# A minibinder against a DUF2442 domain protein

The target was a DUF2442 domain-containing protein from Bacteroidota, and the binder was an 88-residue miniprotein.

Target sequence: MENIKRIWLTDEAVCIETKDGKTGKEYFTDYPSLKNATPGQREKYITSPFGIHWPDLDEDLSFGGFFRPKPEPTEIVKTFRKLHELNISAFARRLGISQPLMAAYLNGSKSPGEKRKKEIEKELHRIGQELIEISF

Starting binder: GSEKIYKKLVEIAEAAAEEIKEEYEIDIIKGYLLIDFPKKGGIDYILEVSPDGVVNIYIDDEKIETLKSKDFKKIIKEAIKIIKEKLQ

Co-folded model of the target and the binder:
């Protein structure tokens, strides 16, 4: 658990300072939920010993992640960054898998196995087919 | 409402810290507590804990068991026992 002295927002980022003087920041543009949020929505967060949480935006940032190198985005991560209209928790519910596990795949802390990758791809194709079939 | 959920998850995290002797990482993500053990043979071992004390055990992305109890220390002990048995 990180010993956090303070948390503050800028126009571009959420910032933290540890009690031993380390600072870190996360840019809103790296997280579609925060990127598309108003300043007021960004300010409505809850802190825990483990991170910063925006339940209304369905977003979590672990304190450890502020100081770890960011992994190269996988094709799955790139896809979901482009398709930010797809709510990650709702997608996990649709697929029938753990919401926090799906979030872990997308923040790069875990890599899905080949079977799970195919399940994600198939579900994305299913959504695409449903969109094609829409008629008003 | 939401503050109460996070306080409960922190309480469970404290119970986990008392009962788990192994190395692990822990986070609160999507309103769940996620307890992540180091990979063994390339396989992930994860506990997903809800604020109401439902523990799902995931091995290699698959949910293998669900445990339910209001006694957080007991259910964490049981979950660890199951994981250790699978590691043998």
């Amino acid at each position: 658990m990180e010993n956090i002295k303070r948390i503050w927002l800028t126009d571009e980022a959420v910032c933290i300072e540890t009690k031993d003087g380390k600072t870190g920041k996360e840019y809103f543009t790296d997280y579609p939920s925060l990127k598309n949020a108003t300043p007021g929505q960004r300010e409505k967060y809850i802190t825990s010993p483990f991170g910063i949480h925006w339940p209304d935006l369905d977003e979590d940032l672990s304190f450890g992640g502020f100081f770890r190198p960011k992994p190269e985005p996988t094709e799955i991560v790139k896809t979901f960054r482009k398709l930010h209209e797809l709510n990650i928790s709702a997608f996990a519910r649709r697929l029938g898998i753990s919401q926090p596990l799906m979030a872990a795949y997308l923040n790069g802390s875990k890599s899905p196995g080949e079977k799970r990758k195919k399940e994600i791809e198939k579900e994305l194709h299913r959504i695409g087919q449903e969109l094609i079939e829409i008629s008003f | 409402g939401s503050e109460k959920i996070y306080k409960k998850l922190v309480e469970i995290a404290e119970a986990a810290a008392e009962e788990i002797k192994e190395e692990y990482e822990i986070d609160i993500i999507k309103g769940y507590l996620l307890i992540d053990f180091p990979k063994k043979g390339g396989i992930d071992y994860i506990l997903e804990v809800s604020p109401d004390g439902v523990v799902n055990i995931y091995i290699d992305d698959e949910k293998i068991e669900t445990l339910k109890s209001k006694d957080f220390k007991k259910i964490i002990k049981e979950a660890i026992k199951i994981i250790k048995e699978k590691l043998q």

The target's site included a strand-and-loop surface bearing Ile46, Ser48, Phe50 and His53, an acidic stretch from Asp58 to Asp60, and a largely helical region running from Pro100 to the basic Lys110, Lys115 and Arg116. All structures and binding effects described here were computed, and none was measured. Each mutant was built on the incumbent, the best design up to that point, and compared with it.

## 1. Y6K, I26F and L33M

Binder Tyr6, on the first helix, packed against target Ile46 and His53. Binder Ile26, on the first strand, met target Phe50, while binder Leu33 made no lasting contact. Between this mutant and the incumbent, the predicted binding advantage lay heavily with the incumbent.

Lys6 hydrogen-bonded to the target's Thr47 backbone and touched its Ser48, but left both former partners. Phe26 stayed on target Phe50. Losing the tyrosine's broad ring was a plausible cost, though not separable from the other mutations.

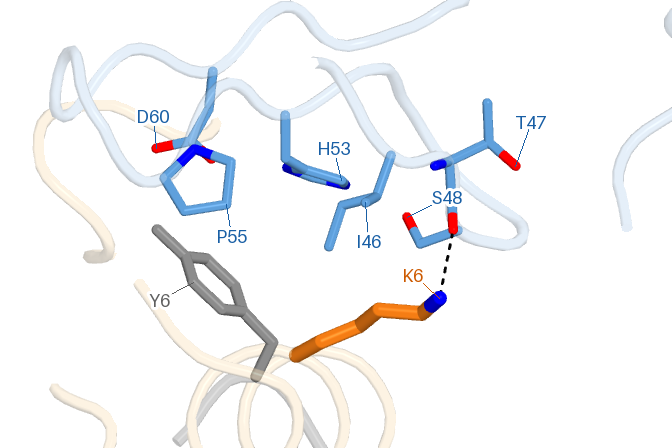
Y6K near target Ile46, Thr47, Ser48 and His53, with the old side chain gray, the new one orange and target residues blue. Only one of the repeated predictions is pictured each time, with dashes for its possible hydrogen bonds; a bond that most other predictions lack is treated as absent in the text.

## 2. I29R and K30L

Binder Ile29 only grazed target Asp60, Pro100 and Ala103. The adjacent loop residue, Lys30, hydrogen-bonded to the target's Asp58 backbone and lay against its Gln99. With both mutations made, predicted binding fell steeply.

Arg29 formed a salt bridge with target Glu59. Leu30 packed widely but could not donate the side-chain hydrogen bond, and binder Asp27 lost its bond to target Ser62. Leucine may have been a poor substitute for an amine beside acidic residues.

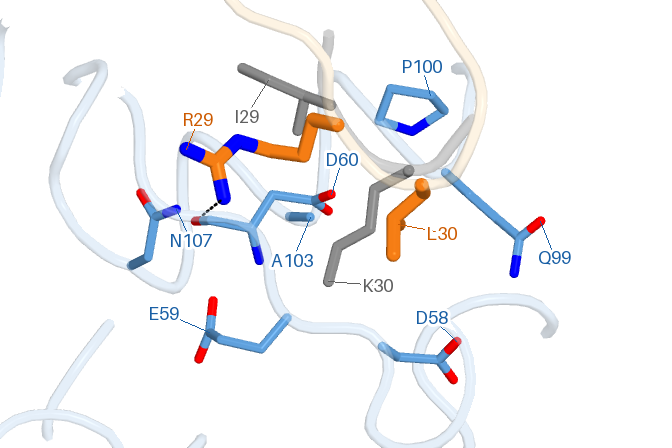
K30L and I29R beside target Asp58, Glu59, Asp60, Gln99 and Pro100.

## 3. V10Y and K30Y

Binder Val10 rested on target Ser48 from the first helix, and binder Lys30 engaged the acidic stretch. Compared with the incumbent, the double mutant showed a large loss of predicted affinity.

It could not be placed reliably on the target. Crowding by either ring, or removal of the lysine's charge, might have been responsible.

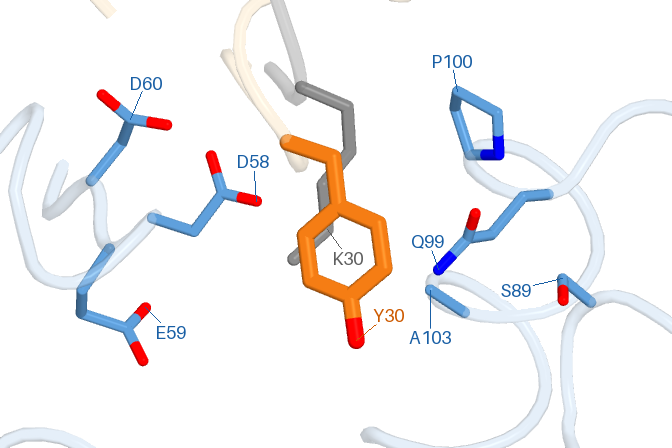
K30Y near target Asp58, Glu59, Asp60 and Gln99.

## 4. I26D and E62D

Binder Ile26 covered target Phe50, and binder Glu62, on the fifth strand, formed a salt bridge with target Lys115. Under this pair of mutations, modelled binding suffered badly.

No dependable complex emerged. Aspartate at position 26 probably made a poor neighbour for an aromatic ring, and the shorter acid at 62 may have struggled to reach its partner.

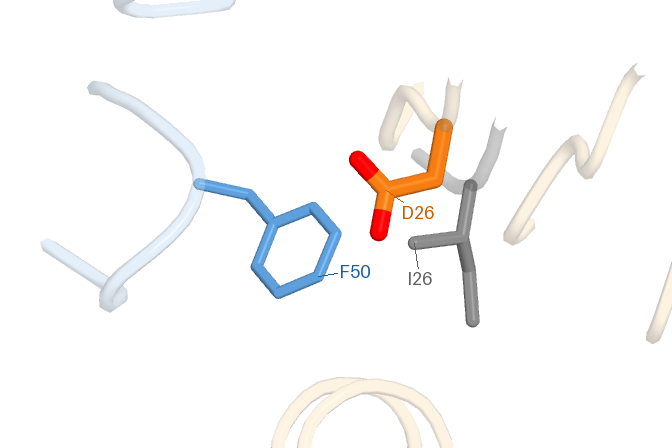
I26D beside target Phe50.

## 5. I29F and L34I

Binder Ile29 lay at the fringe of contact, while Leu34, on the binder's second strand, packed against target Pro100. These mutations were predicted to disfavor complex formation.

Phe29 settled against target Asp60 and Ala103, and Ile34 kept the proline contact. Farther away, binder Asp61 lost a hydrogen bond to the target's Gly113 backbone. The extra nonpolar surface evidently did not compensate, but the cause was unclear.

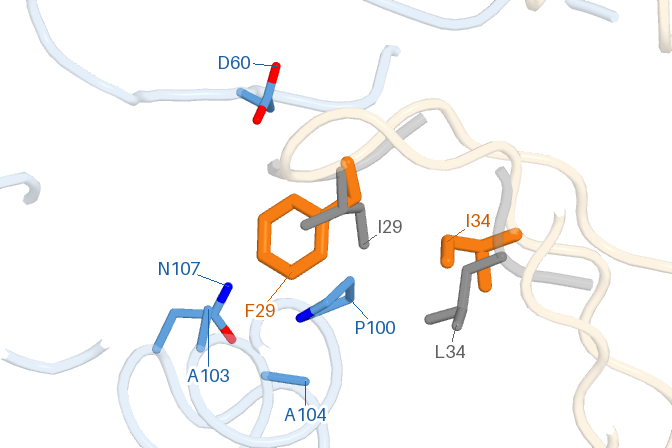
I29F and L34I near target Asp60, Pro100 and Ala103.

## 6. I26L, I29D and I46Q

Three binder isoleucines were replaced: Ile26 against target Phe50, Ile29 near target Asp60, and Ile46, on the third strand, against target Lys110. In predicted binding, the advantage went to the mutant, which became the incumbent with all three mutations.

Leu26 preserved the packing on target Phe50, and Gln46 scarcely reached the target. Asp29 sat near the like charges of target Glu59 and Asp60, while binder Lys30 gave up its bond to the target's Asp58 backbone. These contacts did not explain the gain, and no single mutation could be credited.

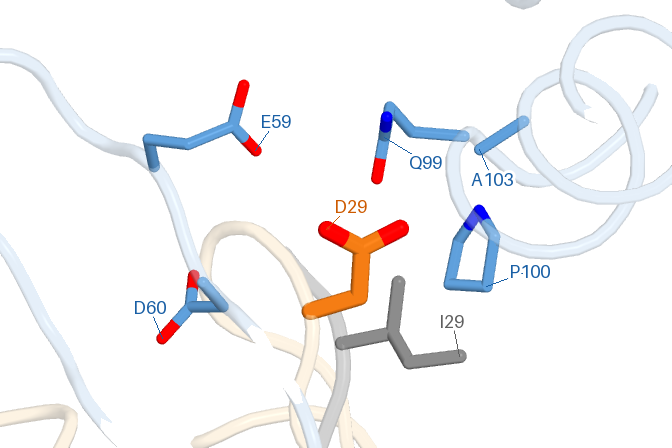
I29D near target Glu59, Asp60, Pro100 and Ala103.

## 7. Y6A, A13Y and L34Y

In the new incumbent, binder Tyr6 packed on target Ile46, Ser48 and His53, and hydrogen-bonded to that serine and the Gly51 backbone. Binder Ala13 touched target Phe50, and binder Leu34 touched target Pro100. Making the three mutations sent predicted binding sharply down.

The mutant had no well-defined position on the target. Alanine could supply neither ring nor hydroxyl, and the two new tyrosines may have been too bulky.

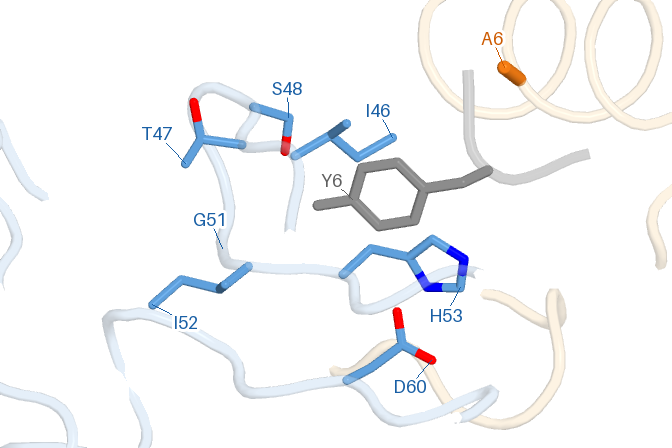
Y6A overlaid on the incumbent's pose, near target Ile46, Ser48, Gly51 and His53.

## 8. L26Y and K30H

Binder Leu26 packed on target Phe50, and binder Lys30 now formed a salt bridge with target Glu59. Relative to the incumbent, this mutant lost predicted affinity.

Tyr26 reached target Met1 and Ser62 and hydrogen-bonded to the Phe50 backbone. His30 bonded to the target's Asp58 backbone, but the bridge to Glu59 disappeared, as did one between binder Asp27 and target Arg68. The lost ion pairs may have outweighed the added contacts.

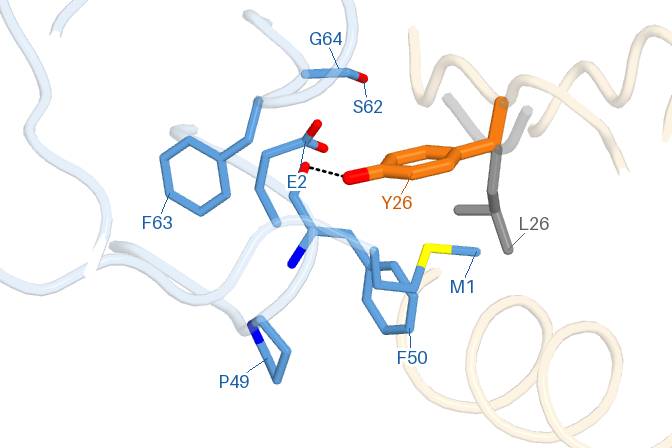
L26Y among target Met1, Pro49, Phe50 and Ser62.

## 9. S2R, Y6S and I28L

Binder Ser2 hydrogen-bonded to target His53 and the Pro55 backbone, one helical turn from Tyr6. Binder Ile28 brushed target Asp60 and Ser62. With these mutations, computed binding suffered severely.

The binding mode became uncertain. Serine at position 6 retained a hydroxyl but presumably lacked the tyrosine's reach, and arginine may have disrupted the bonds made at position 2.

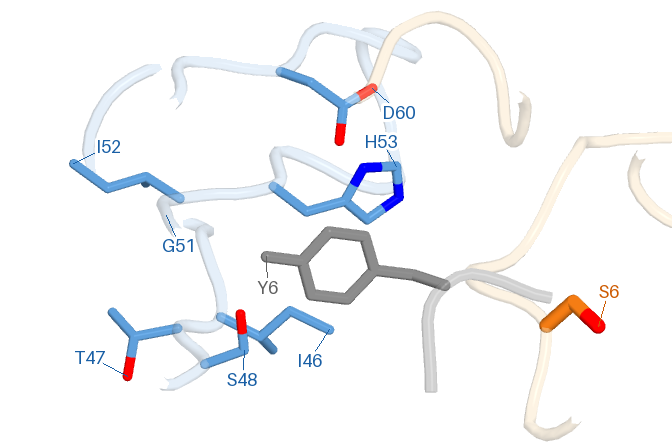
Y6S overlaid on the incumbent's pose, near target Ile46, Ser48, Gly51 and His53.

## 10. Y6F, E14M and D27S

Binder Tyr6 combined packing with hydrogen bonding, binder Glu14 lay against target Phe50, and binder Asp27 engaged target Ser62 and Arg68. Together, the mutations likely disfavored complex formation in the model.

Phe6 kept the packing without the hydrogen bonds, Met14 stayed on target Phe50, and Ser27 lost the aspartate's polar contacts. The decline was milder than in the earlier mutants at position 6, suggesting that the ring did useful work alone. The hydroxyl's contribution could not be separated from that of Asp27.

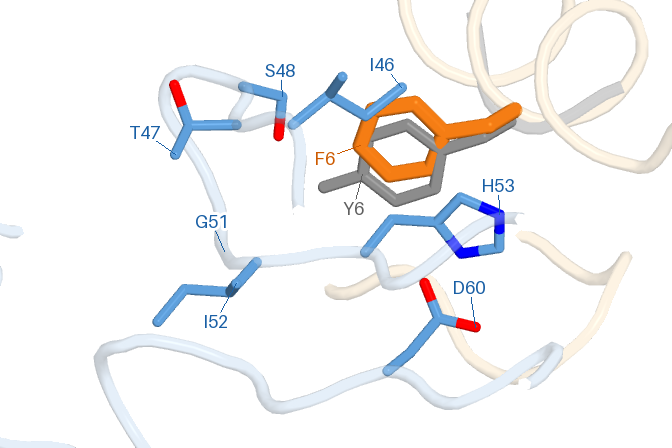
Y6F near target Ile46, Thr47, Ser48, Gly51 and His53.

## 11. E3K, E25Y and E62A

Three binder glutamates were changed. Glu3 packed on target Ile46 and Pro55, while Glu25 and Glu62 paired with target Arg68 and Lys115, respectively. The predicted binding advantage belonged to the incumbent by a wide margin.

No trustworthy arrangement was found. Removing two salt bridges and reversing a third charge may have been too much at once.

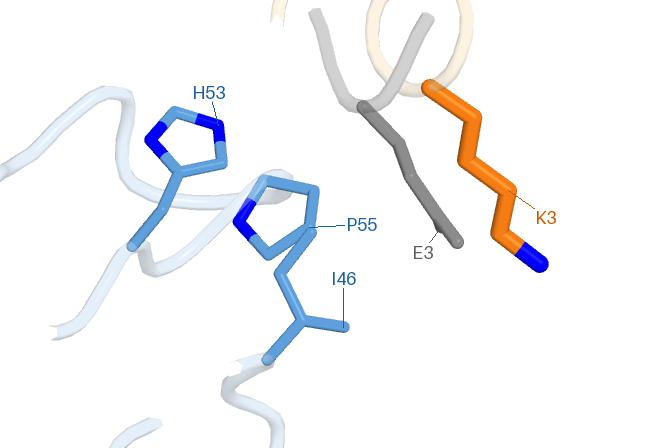
E3K overlaid on the incumbent's pose, near target Ile46, His53 and Pro55.

## 12. E3R, V10M and E48Y

Binder Glu3 met target Ile46 and Pro55, binder Val10 met target Ser48 and Phe50, and binder Glu48, on the third strand, hydrogen-bonded to target Ser98. When all three were mutated, expected binding dropped greatly.

The model left the complex unresolved. Each replacement was larger than the original, so crowding was one possibility, and loss of the bond to target Ser98 was another.

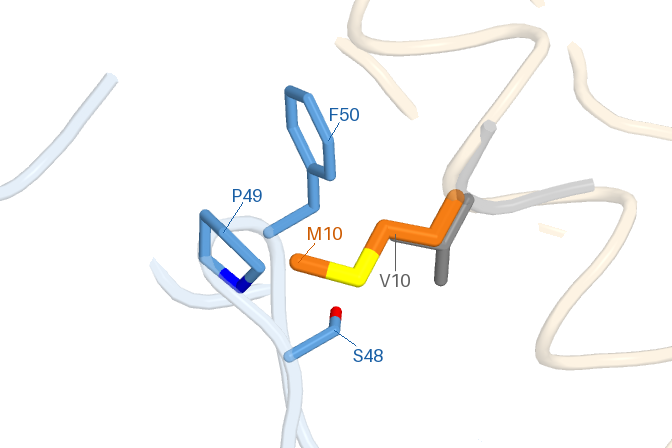
V10M overlaid on the incumbent's pose, beside target Ser48, Pro49 and Phe50.

## 13. Y6Q and D44N

Binder Tyr6 spanned target Ile46, Ser48 and His53, whereas the binder's loop residue Asp44 made only glancing contact with target Lys110. Against the incumbent, the mutant showed a major loss of predicted affinity.

Its placement was unreliable. With Asp44 so lightly engaged, suspicion fell mainly on position 6, where glutamine offered hydrogen bonding but no aromatic face.

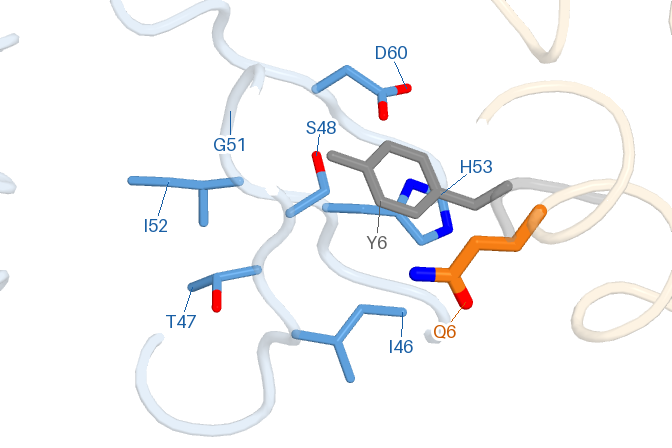
Y6Q overlaid on the incumbent's pose, near target Ile46, Ser48, Gly51 and His53.

## 14. E3F and Y6A

Binder Glu3 and Tyr6, on successive helical turns, both touched target Ile46. After these mutations, predicted binding deteriorated sharply.

No convincing complex formed in the model. A ring at position 3 apparently could not stand in for the one removed from position 6.

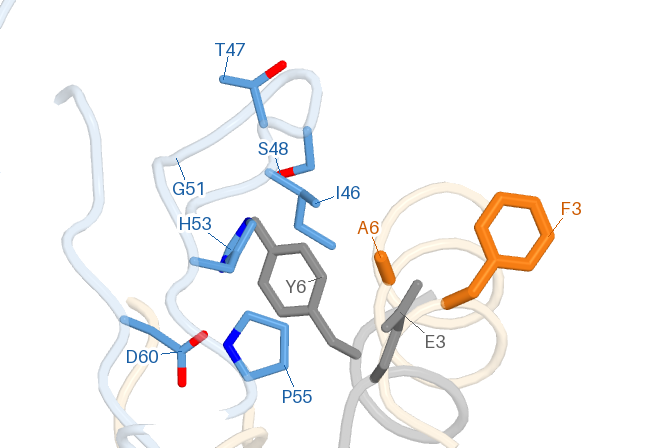
Y6A and E3F near target Ile46, Ser48, His53 and Pro55.

## 15. Y6L, A13W and I28K

Binder Tyr6 sat against target Ile46, Ser48 and His53, binder Ala13 against target Phe50, and binder Ile28 loosely beside target Asp60 and Ser62. The combination was predicted to disfavor complex formation strongly.

The mutant found no secure orientation. Leucine was nonpolar but lacked the tyrosine's flat shape and hydroxyl, and tryptophan may have overfilled the alanine's space.

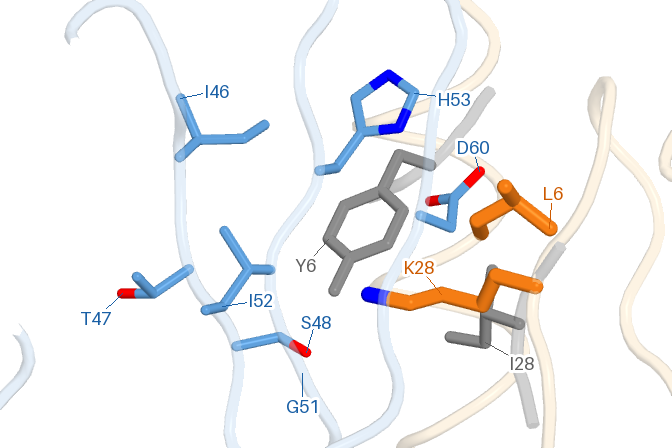
Y6L and I28K overlaid on the incumbent's pose, with target Ile46, Ser48, His53 and Asp60.

## 16. E3A, D27N and E48Q

Binder Glu3 packed on target Ile46 and Pro55, binder Asp27 bonded to target Ser62 and Arg68, and binder Glu48 bonded to target Ser98. In modelled binding, the incumbent held a large advantage.

The resulting geometry was too uncertain to interpret. Amides resemble acids in shape but cannot form salt bridges and accept hydrogen bonds less strongly, which may have mattered alongside the lost packing at position 3.

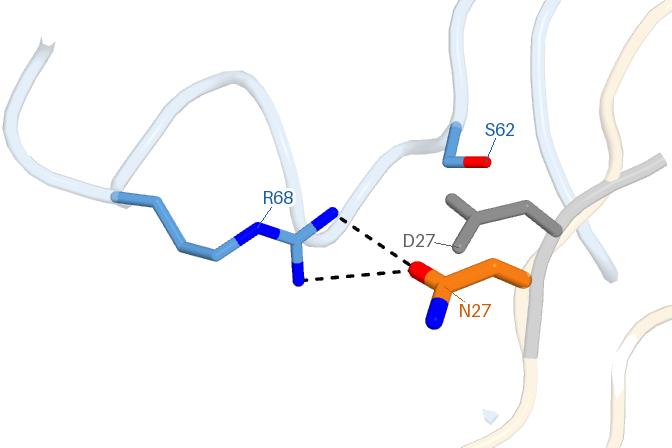
D27N beside target Ser62 and Arg68.

## 17. E25R and Y58T

Binder Glu25, on the first strand, formed a salt bridge with target Arg68, and binder Tyr58, on the fourth, packed against target Leu101. With both mutations made, predicted binding went up, and the mutant became the incumbent.

Arg25 packed against target Arg68 despite their like charges, and Thr58 hardly touched the target. Binder Glu48 now contacted target Leu101, while binder Asp61 left target Tyr105 and Lys110 for a salt bridge with Arg116. Removing the bulky tyrosine may have allowed this rearrangement, although neither mutation was tested alone.

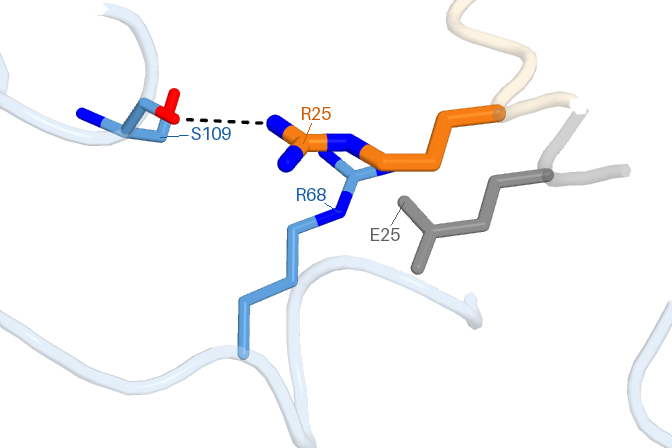
E25R with target Arg68 and Ser109.

## The resulting design

The best design carried E25R, I26L, I29D, I46Q and Y58T. It was predicted to bind far better than the starting design, with a confidently modelled interface.

Final binder: GSEKIYKKLVEIAEAAAEEIKEEYRLDIDKGYLLIDFPKKGGIDYQLEVSPDGVVNITIDDEKIETLKSKDFKKIIKEAIKIIKEKLQ

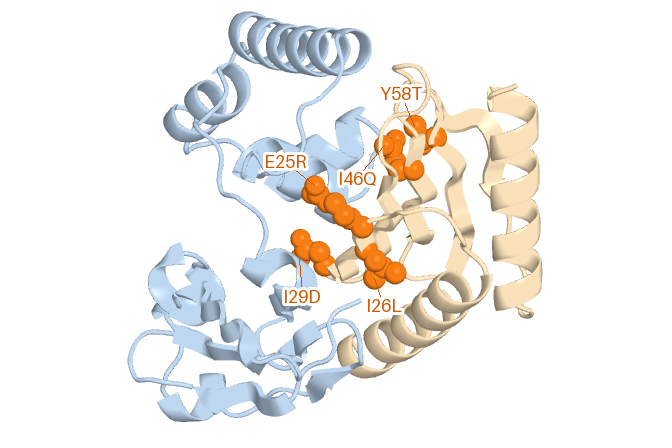
The final complex, with the target pale blue, the binder pale orange and side chains differing from the start as orange spheres.

## What the target wanted

The predictions favored tyrosine at binder position 6, with its ring against target Ile46 and His53 and hydrogen bonds to Ser48 and Gly51. Every mutant replacing it fared worse, phenylalanine least so. Around target Phe50, they favored compact side chains at binder positions 10 and 13 and an aliphatic one at 26. Binder Tyr32 and Leu34 covered target Pro100.

The favored design also kept Ser2 against target His53, Lys30 against target Glu59, and acids at binder positions 27, 36, 44, 48, 61 and 62, facing target Arg68, Ser98, Lys110, Lys115 and Arg116.

The predictions argued against losing the ring at binder position 6, adding bulky aromatics at 10, 13 or 26, replacing Lys30, or neutralizing several interface acids together. Like charges were tolerated at binder positions 25 and 29, so charge matching alone was an incomplete guide. Because every mutant combined mutations, these preferences remained inferences.